The target is a DUF2147 domain-containing protein from Sneathiella.

Target sequence: MRMMAIAAFTLLMMTGTALADKWTGLYQNVDHLDGAIGTLSVVKLEDGSYRIVVTTDALNHCPGGGPGIVTATGREEGDRLIRENVKYKCGDGPFQEGKGGAYMLDTNGVLSTETIFGHTVYFHRVHP

Starting minibinder: MKISMAELKKMFNSYFQKPLFEITPEEIEEFKKYVRERAGDGDDADEAVDELYLYLLSNDPLN

Predicted structure:
């Protein structure tokens, strides 16, 4: 048994190691002033688009900078992940329409996006 | 100034009960006066508020 069993096992291991794409992962921003945490989750879907979810202790789109949740769809375009269909909610409030944008990922696993004020927010990959 | 940047962030968020992008330059100037009255002398407090405001604008994952 064999050469076929070894080949099949090898194929499974190779397919297992190829399951992660460039964008899929868990990323984190930690506010160095007060430790507030923003977590960004990116998952590639079967249709090739991405599901994006941000949970944060401090969303500046919310009154008083309170906690919020952001959801979006991602579409890969060149070296960018385009953020579309953005919605956010503040605390227990309703979801509201948010603005689109784009993510870039550097060779060190640092995900970044530019705010509407021209500044850059950074999230560091924590998984994988 | 006698308070930390973390304490200033808390003051800022308590003072402004609206989205960051709705805060006007005039309201930032009024907040600076509020901080000066409670936490320290003019220039240090004003610089700390400007630094905090820039930080908050640059640390917003949505926009």
């Amino acid at each position: 048994m064999r050469m076929m069993a070894i080949a099949a096992f090898t194929l499974l291991m190779m397919t297992g190691t190829a399951l992660a794409d460039k964008w899929t992962g868990l990323y984190q921003n930690v506010d160095h002033l007060d430790g507030a945490i923003g977590t960004l989750s990116v998952v590639k879907l079967e249709d090739g688009s991405y599901r994006i979810v941000v949970t944060t202790d401090a969303l500046n789109h919310c009154p008083g900078g309170g906690p919020g949740i952001v959801t979006a769809t991602g579409r890969e375009e060149g070296d960018r992940l385009i953020r579309e269909n953005v919605k956010y909610k503040c605390g227990d409030g309703p979801f509201q329409e948010g603005k689109g944008g784009a993510y870039m990922l550097d060779t060190n696993g640092v995900l970044s996006t530019e705010t509407i004020f021209g500044h850059t927010v950074y999230f560091h990959r924590v998984h994988p | 100034m006698k308070i930390s940047m973390a304490e200033l962030k808390k003051m800022f968020n308590s003072y402004f009960q609206k989205p960051l992008f709705e805060i006007t330059p005039e309201e930032i100037e009024e907040f600076k006066k509020y901080v000066r009255e409670r936490a320290g002398d003019g220039d240090d407090a004003d610089e700390a508020v400007d630094e905090l405001y820039l930080y908050l604008l640059s640390n917003d994952p949505l926009n």

Every structure here, and every rise or fall in binding, is a computational estimate rather than a measurement.

## Y55K

Compared with the starting design, our first reference, does Y55K improve predicted binding? No, it declines. The binder's Y55, on helix 3, hydrogen-bonds to the target's D31 and rests against D31, H32 and L33. With lysine, the model cannot place the binder reliably. A positive charge might seem to suit an aspartate, but a flexible chain probably cannot replace the broad ring.

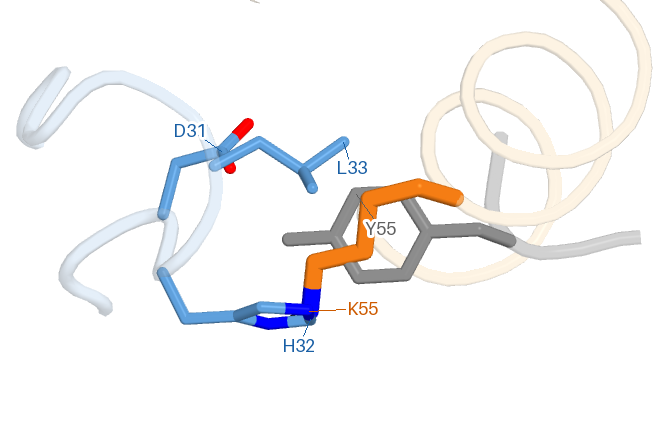
Y55K beside the target's D31, H32 and L33, with the old side chain gray, the new one orange and target residues blue. The close-ups each come from a single predicted structure, whose polar contacts are dashed; the text follows the consensus of the predictions, so the two can differ.

## N13R/P19A/S58A

Is N13R/P19A/S58A predicted to bind more strongly than the reference? Yes, and it becomes the new reference. On the binder's helix 1, N13 lies against the target's G64, while the longer arginine also covers G65 and hydrogen-bonds to N60. The new alanines keep their predecessors' partners: loop position 19 meets the target's H61, and position 58 on helix 3 meets H119. The binder's N63 loses a hydrogen bond to H61. Arginine's reach is a tempting explanation, but no mutant separates the three substitutions.

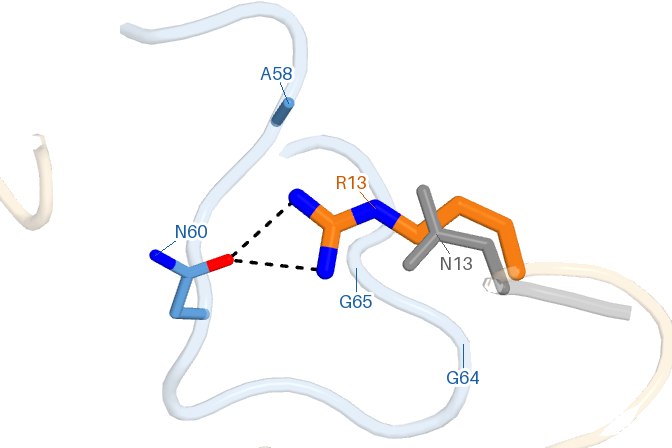
N13R with the target's A58, N60, G64 and G65.

## A19L

Is A19L a predicted gain, a loss or neutral? A gain, so leucine stays. Alanine touches the target's H61, whereas leucine reaches P63, whose nonpolar ring plausibly suits a greasy partner. Other contacts shift too: the binder's R13 gains a hydrogen bond to the backbone of the target's C62, F21 moves from the target's H61 to I116, and L20 loses its backbone bond to the target's N60.

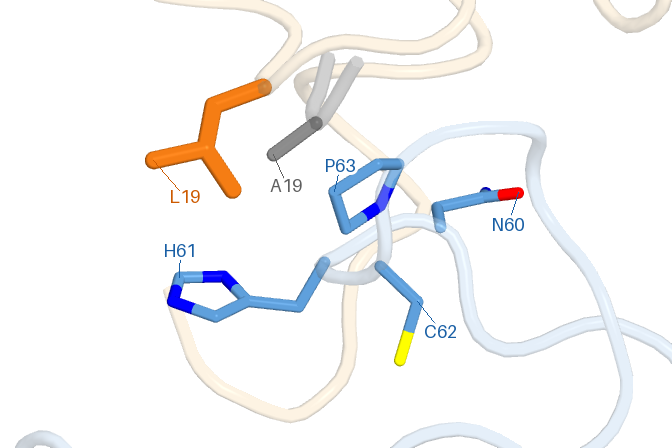
A19L with the target's N60, H61, C62 and P63.

## L54E

Does L54E strengthen or weaken the modelled complex? It weakens it. On helix 3, the binder's L54 only grazes the target's F117, and glutamate only grazes H119. The binder also loses the hydrogen bond from its A58 backbone to the target's T115, and N63's contact with the target's I116. A charge beside this largely nonpolar loop may unsettle the neighbouring contacts.

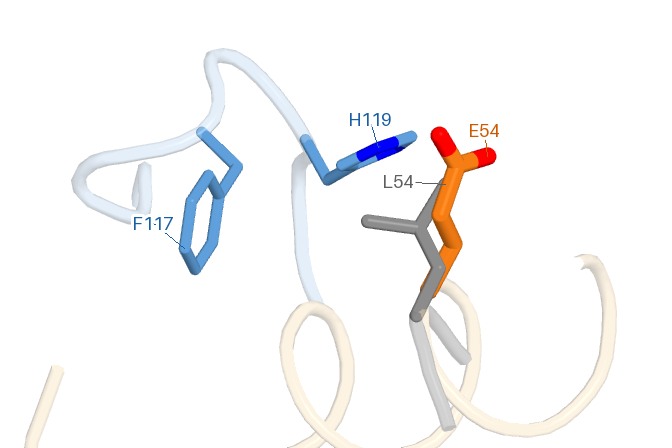
L54E near the target's F117 and H119.

## D60R

Does D60R weaken or strengthen the predicted association? It weakens it greatly, leaving no dependable binding mode. D60, in the binder's tail loop, nestles against the target's N60 and H61 and hydrogen-bonds to both the backbone and side chain of H61. Arginine is longer, oppositely charged and a donor rather than an acceptor, so it is unlikely to reproduce that arrangement.

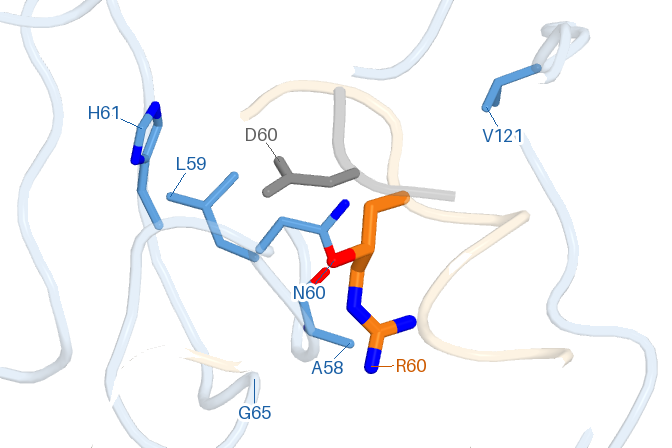
D60R with the target's A58, L59, N60, H61, G65 and V121.

## Q17K

In predicted binding, is Q17K an improvement or a regression? A large regression. Glutamine and lysine at this binder loop position both just brush the target's P63 and G64, and the binder's L19 even adds a contact with the target's H61. The contacts do not explain the drop.

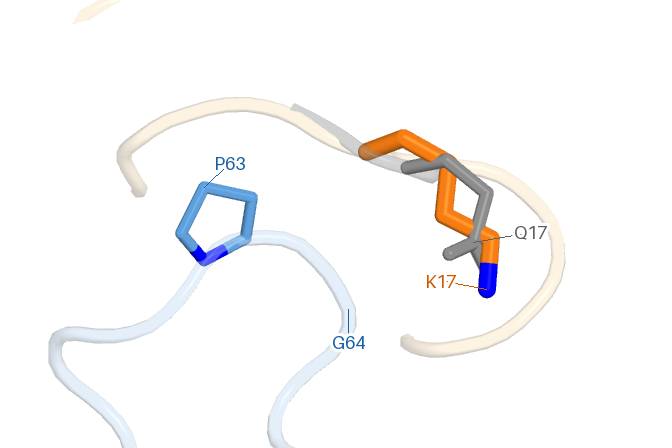
Q17K near the target's P63 and G64.

## L20N/L54Y/N63V

Does L20N/L54Y/N63V improve on the reference's predicted binding? No, binding falls steeply, and the binder's placement becomes uncertain. In the reference, the binder's loop residue L20 leans on the target's N60, L54 skims F117, and the terminal N63 rests on I116. The mutant makes the first polar, the second bulkier and the third nonpolar, and any of these could be responsible.

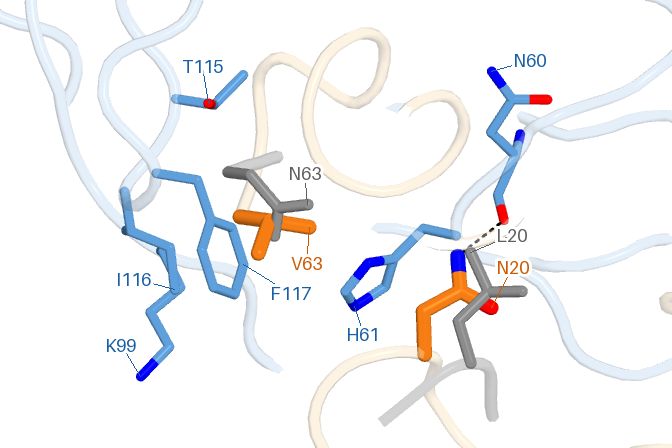
N63V and L20N with the target's N60, H61, K99, T115, I116 and F117.

## L57E

Is L57E expected to be a stronger binder than the reference? No, a much weaker one, with no convincing docked structure. From helix 3, the binder's L57 presses against the target's I116 and F117. Glutamate would put a charge against these hydrophobic side chains, probably giving up water without finding a polar partner.

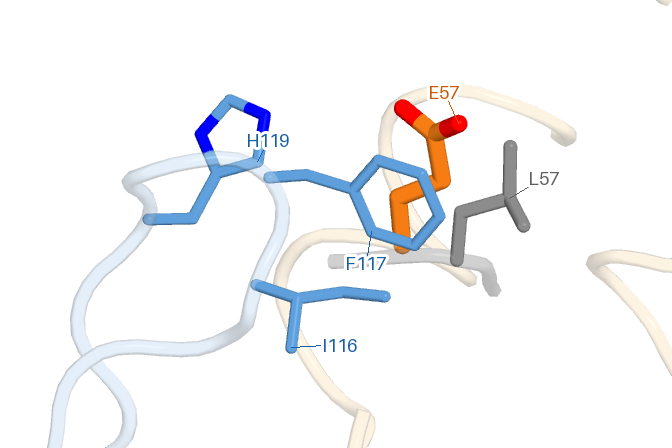
L57E with the target's I116, F117 and H119.

## R13Y/L54E/P61F

Does R13Y/L54E/P61F come out as a predicted gain, a loss or neutral? A large loss. The binder's Y13 still covers the target's G64 and G65, but hydrogen-bonds to N60 instead of the C62 backbone, while E54 finds no lasting partner. In the binder's tail, P61 touches the target's L59 and bonds through its backbone to R83. Phenylalanine drops that bond but spreads across the target's N29, G38, V54, T56, L59, V121 and F123.

That broad contact does not rescue the mutant. L54E is already unfavourable alone, and the effects of the other two cannot be separated.

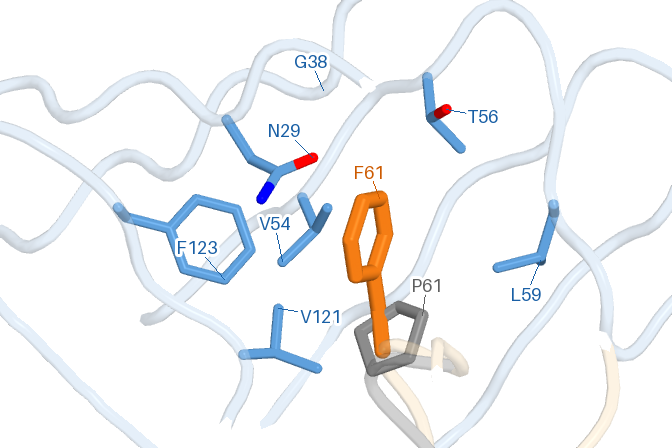
P61F with the target's N29, G38, V54, T56, L59, V121 and F123.

## Y55T

Does Y55T strengthen or weaken the computed complex? It weakens it sharply, and the model no longer settles on an interface. Threonine keeps a hydroxyl, but is probably too short to reach the target's D31 or cover H32 and L33. Together with Y55K, this suggests that the site wants both tyrosine's ring and its polar tip.

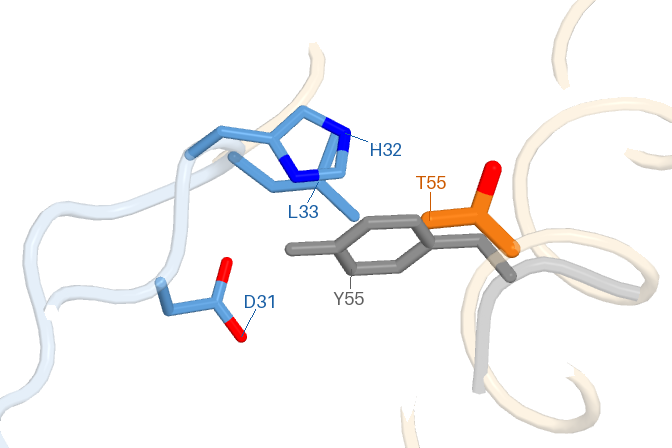
Y55T with the target's D31, H32 and L33.

## D60S

Is D60S expected to weaken or strengthen the association? It weakens it substantially. Serine still hydrogen-bonds to the target's H61, but loses aspartate's bond to the H61 backbone and its snug fit against N60 and H61. The binder's L20 and L56 pick up contacts with this target loop, while F21 and N63 let go of the target's I116. With both serine and arginine faring badly, the short carboxylate itself seems to matter.

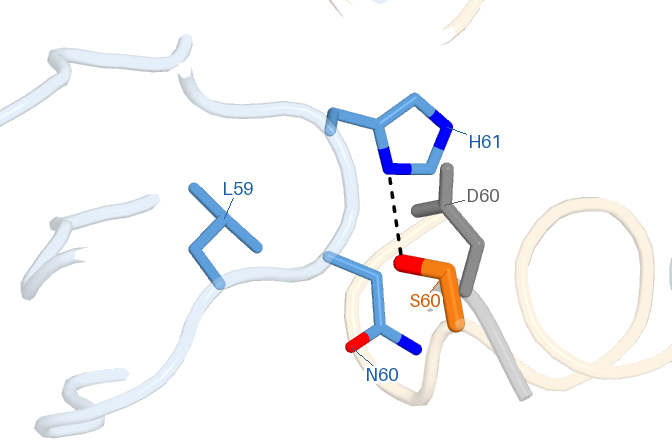
D60S with the target's L59, N60 and H61.

## R13Y/Q17K/L54E

For predicted binding, is R13Y/Q17K/L54E an improvement or a regression? A severe regression, with no trustworthy placement. The mutant replaces the binder's R13, which bonds to the target's C62 backbone and covers G64 and G65, along with the lightly touching Q17 and L54. Since Q17K and L54E each hurt alone, this says little about tyrosine at position 13.

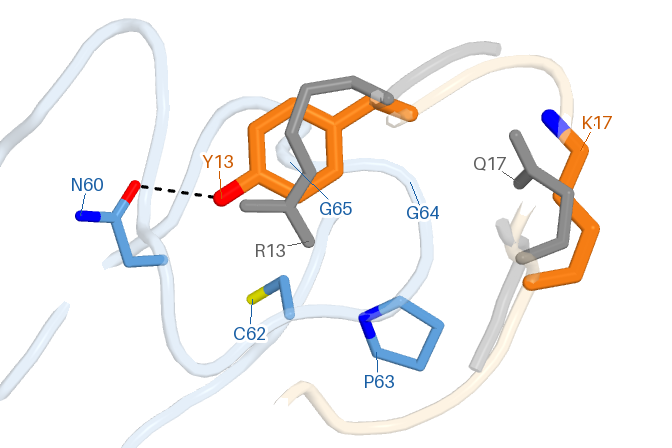
R13Y and Q17K with the target's N60, C62, P63, G64 and G65.

## L19F

Is predicted binding better with L19F than with the reference? No, it is worse. Phenylalanine keeps leucine's contact with the target's P63 and adds H61 and Y88. However, the binder's F21 leaves the target's I116, and the L56 backbone loses its hydrogen bond to the target's N60. Leucine may be about the right size, reaching further than alanine without displacing neighbours as the ring seems to.

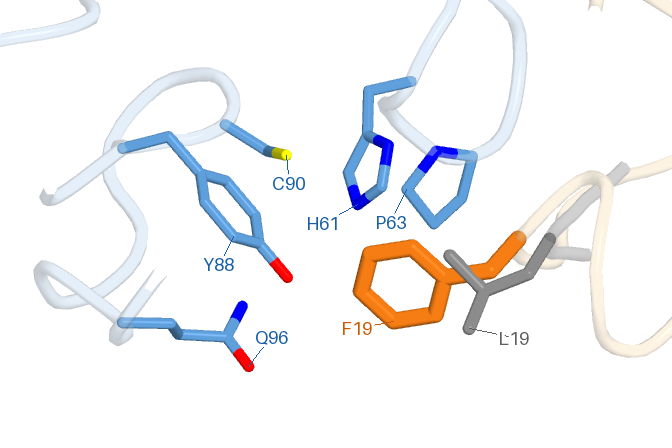
L19F with the target's H61, P63, Y88, C90 and Q96.

## N59Q

Is N59Q a stronger binder in the predictions? No, it is far weaker. N59, just after the binder's helix 3, hydrogen-bonds through its backbone to the target's N60, while glutamine makes only glancing contact with N60 and V121. The binder's A58 also loses its bond to the target's T115, and F21 leaves I116, though N63 gains a backbone bond to I116. Since the lost bonds come from the binder's backbone, asparagine may be helping to shape the turn.

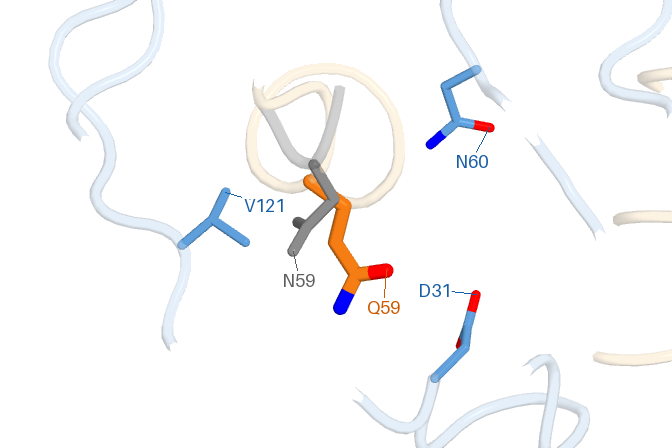
N59Q with the target's D31, N60 and V121.

## R13A/P61S/N63H

Should we expect a gain, a loss or no change from R13A/P61S/N63H? A heavy loss, and the model cannot say where the binder sits. Alanine lacks R13's reach to the target's C62, G64 and G65. Serine loosens the binder's tail where proline meets the target's L59 and R83, and histidine alters the residue resting on I116. None is tested alone, so the cause stays open.

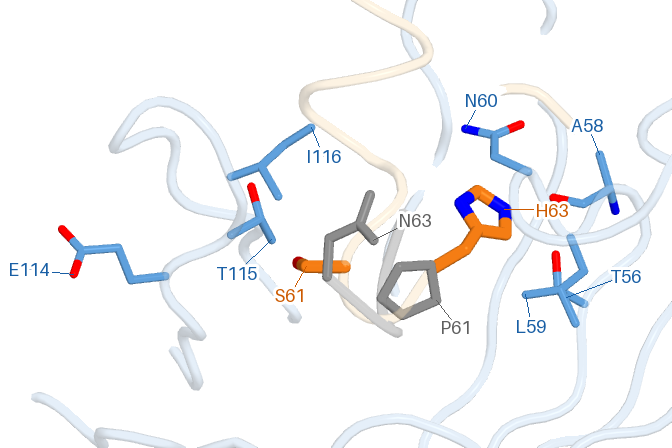
N63H and P61S, overlaid on the reference's pose, with the target's T56, A58, L59, N60, E114, T115 and I116.

## F16Q

Does F16Q strengthen or weaken the predicted complex? It weakens it dramatically, and no clear binding mode remains. F16, in the loop after the binder's helix 1, hardly meets the target beyond a light touch on G64, so its contacts do not account for this. Its ring may instead support the binder's own fold.

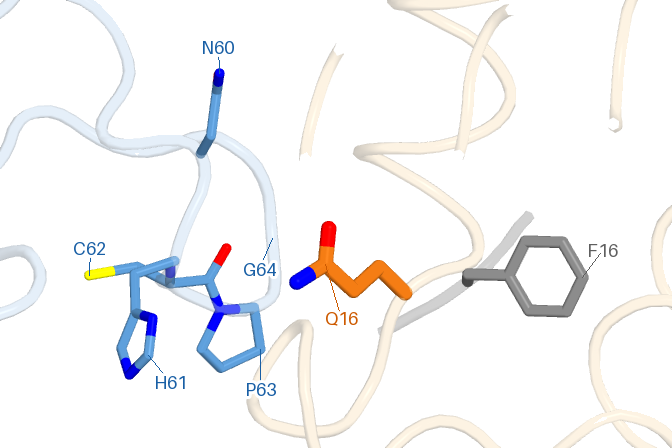
F16Q near the target's N60, H61, C62, P63 and G64.

## P61L

Does P61L weaken or strengthen the modelled association? It strengthens it, and this mutant becomes the reference. Leucine trades proline's contacts with the target's L59 and R83 for N29, V54, T56 and F123, a partly hydrophobic surface that plausibly welcomes it. The binder's L62 and N63 take over backbone bonding to the target's R83, though N63 leaves I116. Phenylalanine reaches this surface too, but is only tried alongside other substitutions, so the two cannot be compared fairly.

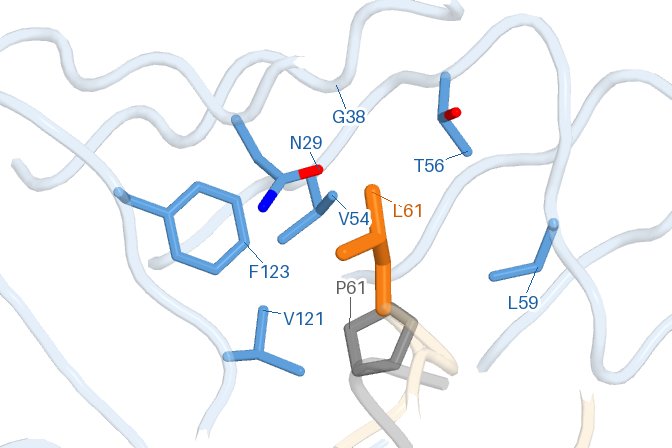
P61L with the target's N29, G38, V54, T56, L59, V121 and F123.

## L54E with L61 in place

Against this new reference, is L54E a predicted improvement or a regression? A regression, as before. A faint contact with the target's F117 again gives way to a faint one with H119, and the binder's A58 again loses its backbone bond to the target's T115. The repeat supports the idea that glutamate disturbs this end of helix 3.

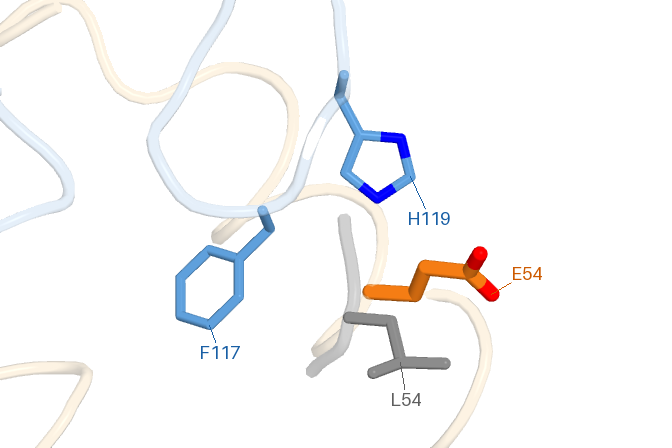
L54E near the target's F117 and H119.

## F21P

Compared with the reference, does F21P improve predicted binding? Yes, and the substitution is kept. In the binder's loop, F21 only skims the target's H61 and I116, whereas proline settles against H61. The binder's R13 also gains a hydrogen bond to the backbone of the target's G65. Proline restricts the backbone, so it may hold this loop in a shape that suits the target.

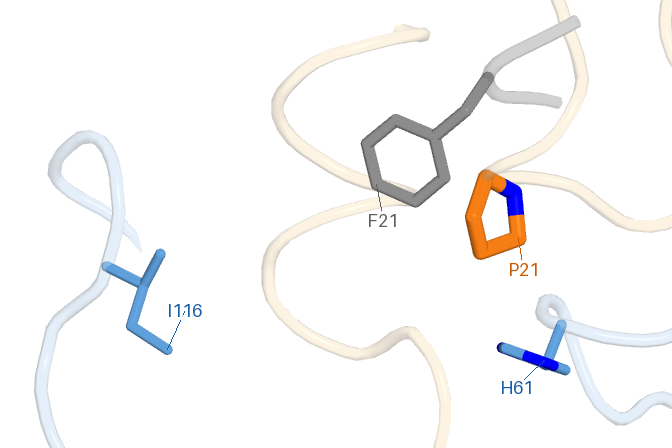
F21P with the target's H61 and I116.

## What the target wants

The best design carries N13R, P19L, F21P, S58A and P61L. It is predicted to bind far better than the starting design, with a confidently modelled interface.

Final sequence: MKISMAELKKMFRSYFQKLLPEITPEEIEEFKKYVRERAGDGDDADEAVDELYLYLLANDLLN

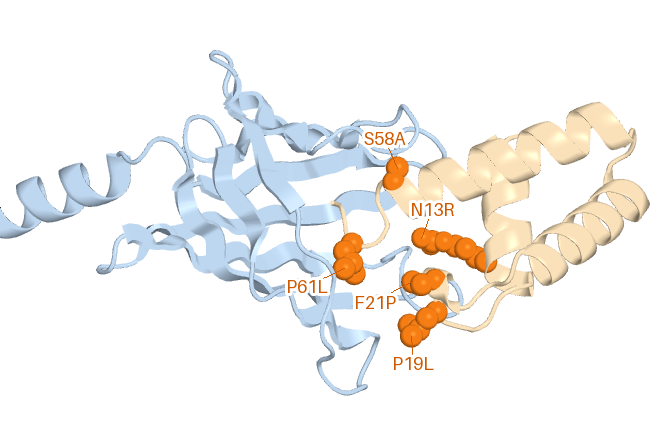
The whole final complex, with the target pale blue, the binder pale orange and side chains that differ from the start as orange spheres.

Along the target's loop from N60 to G65, the predictions favor hydrogen bonds backed by moderately sized nonpolar groups. The binder's D60 bonds to the target's H61, and its N59 backbone to N60. The binder's L19, L20 and P21 gather around H61, with L19 also reaching P63. R13 spans the target's N60, G64 and G65, although its benefit is never isolated.

At the target's D31 to D34, the predictions favor tyrosine at binder position 55, and the untested K9 forms salt bridges with both aspartates. Near the target's F117, they favor leucine over glutamate at binder positions 54 and 57. Leucine also beats proline at binder position 61, though its contacts around the target's V54 and F123 are not a firm feature of the final model.

On the binder, the predictions argue against acidic residues facing the target's F117, replacing Y55 or D60, lengthening N59, or enlarging L19 to phenylalanine. They also favor keeping F16 and Q17, whose replacement costs far more than their light contacts would suggest.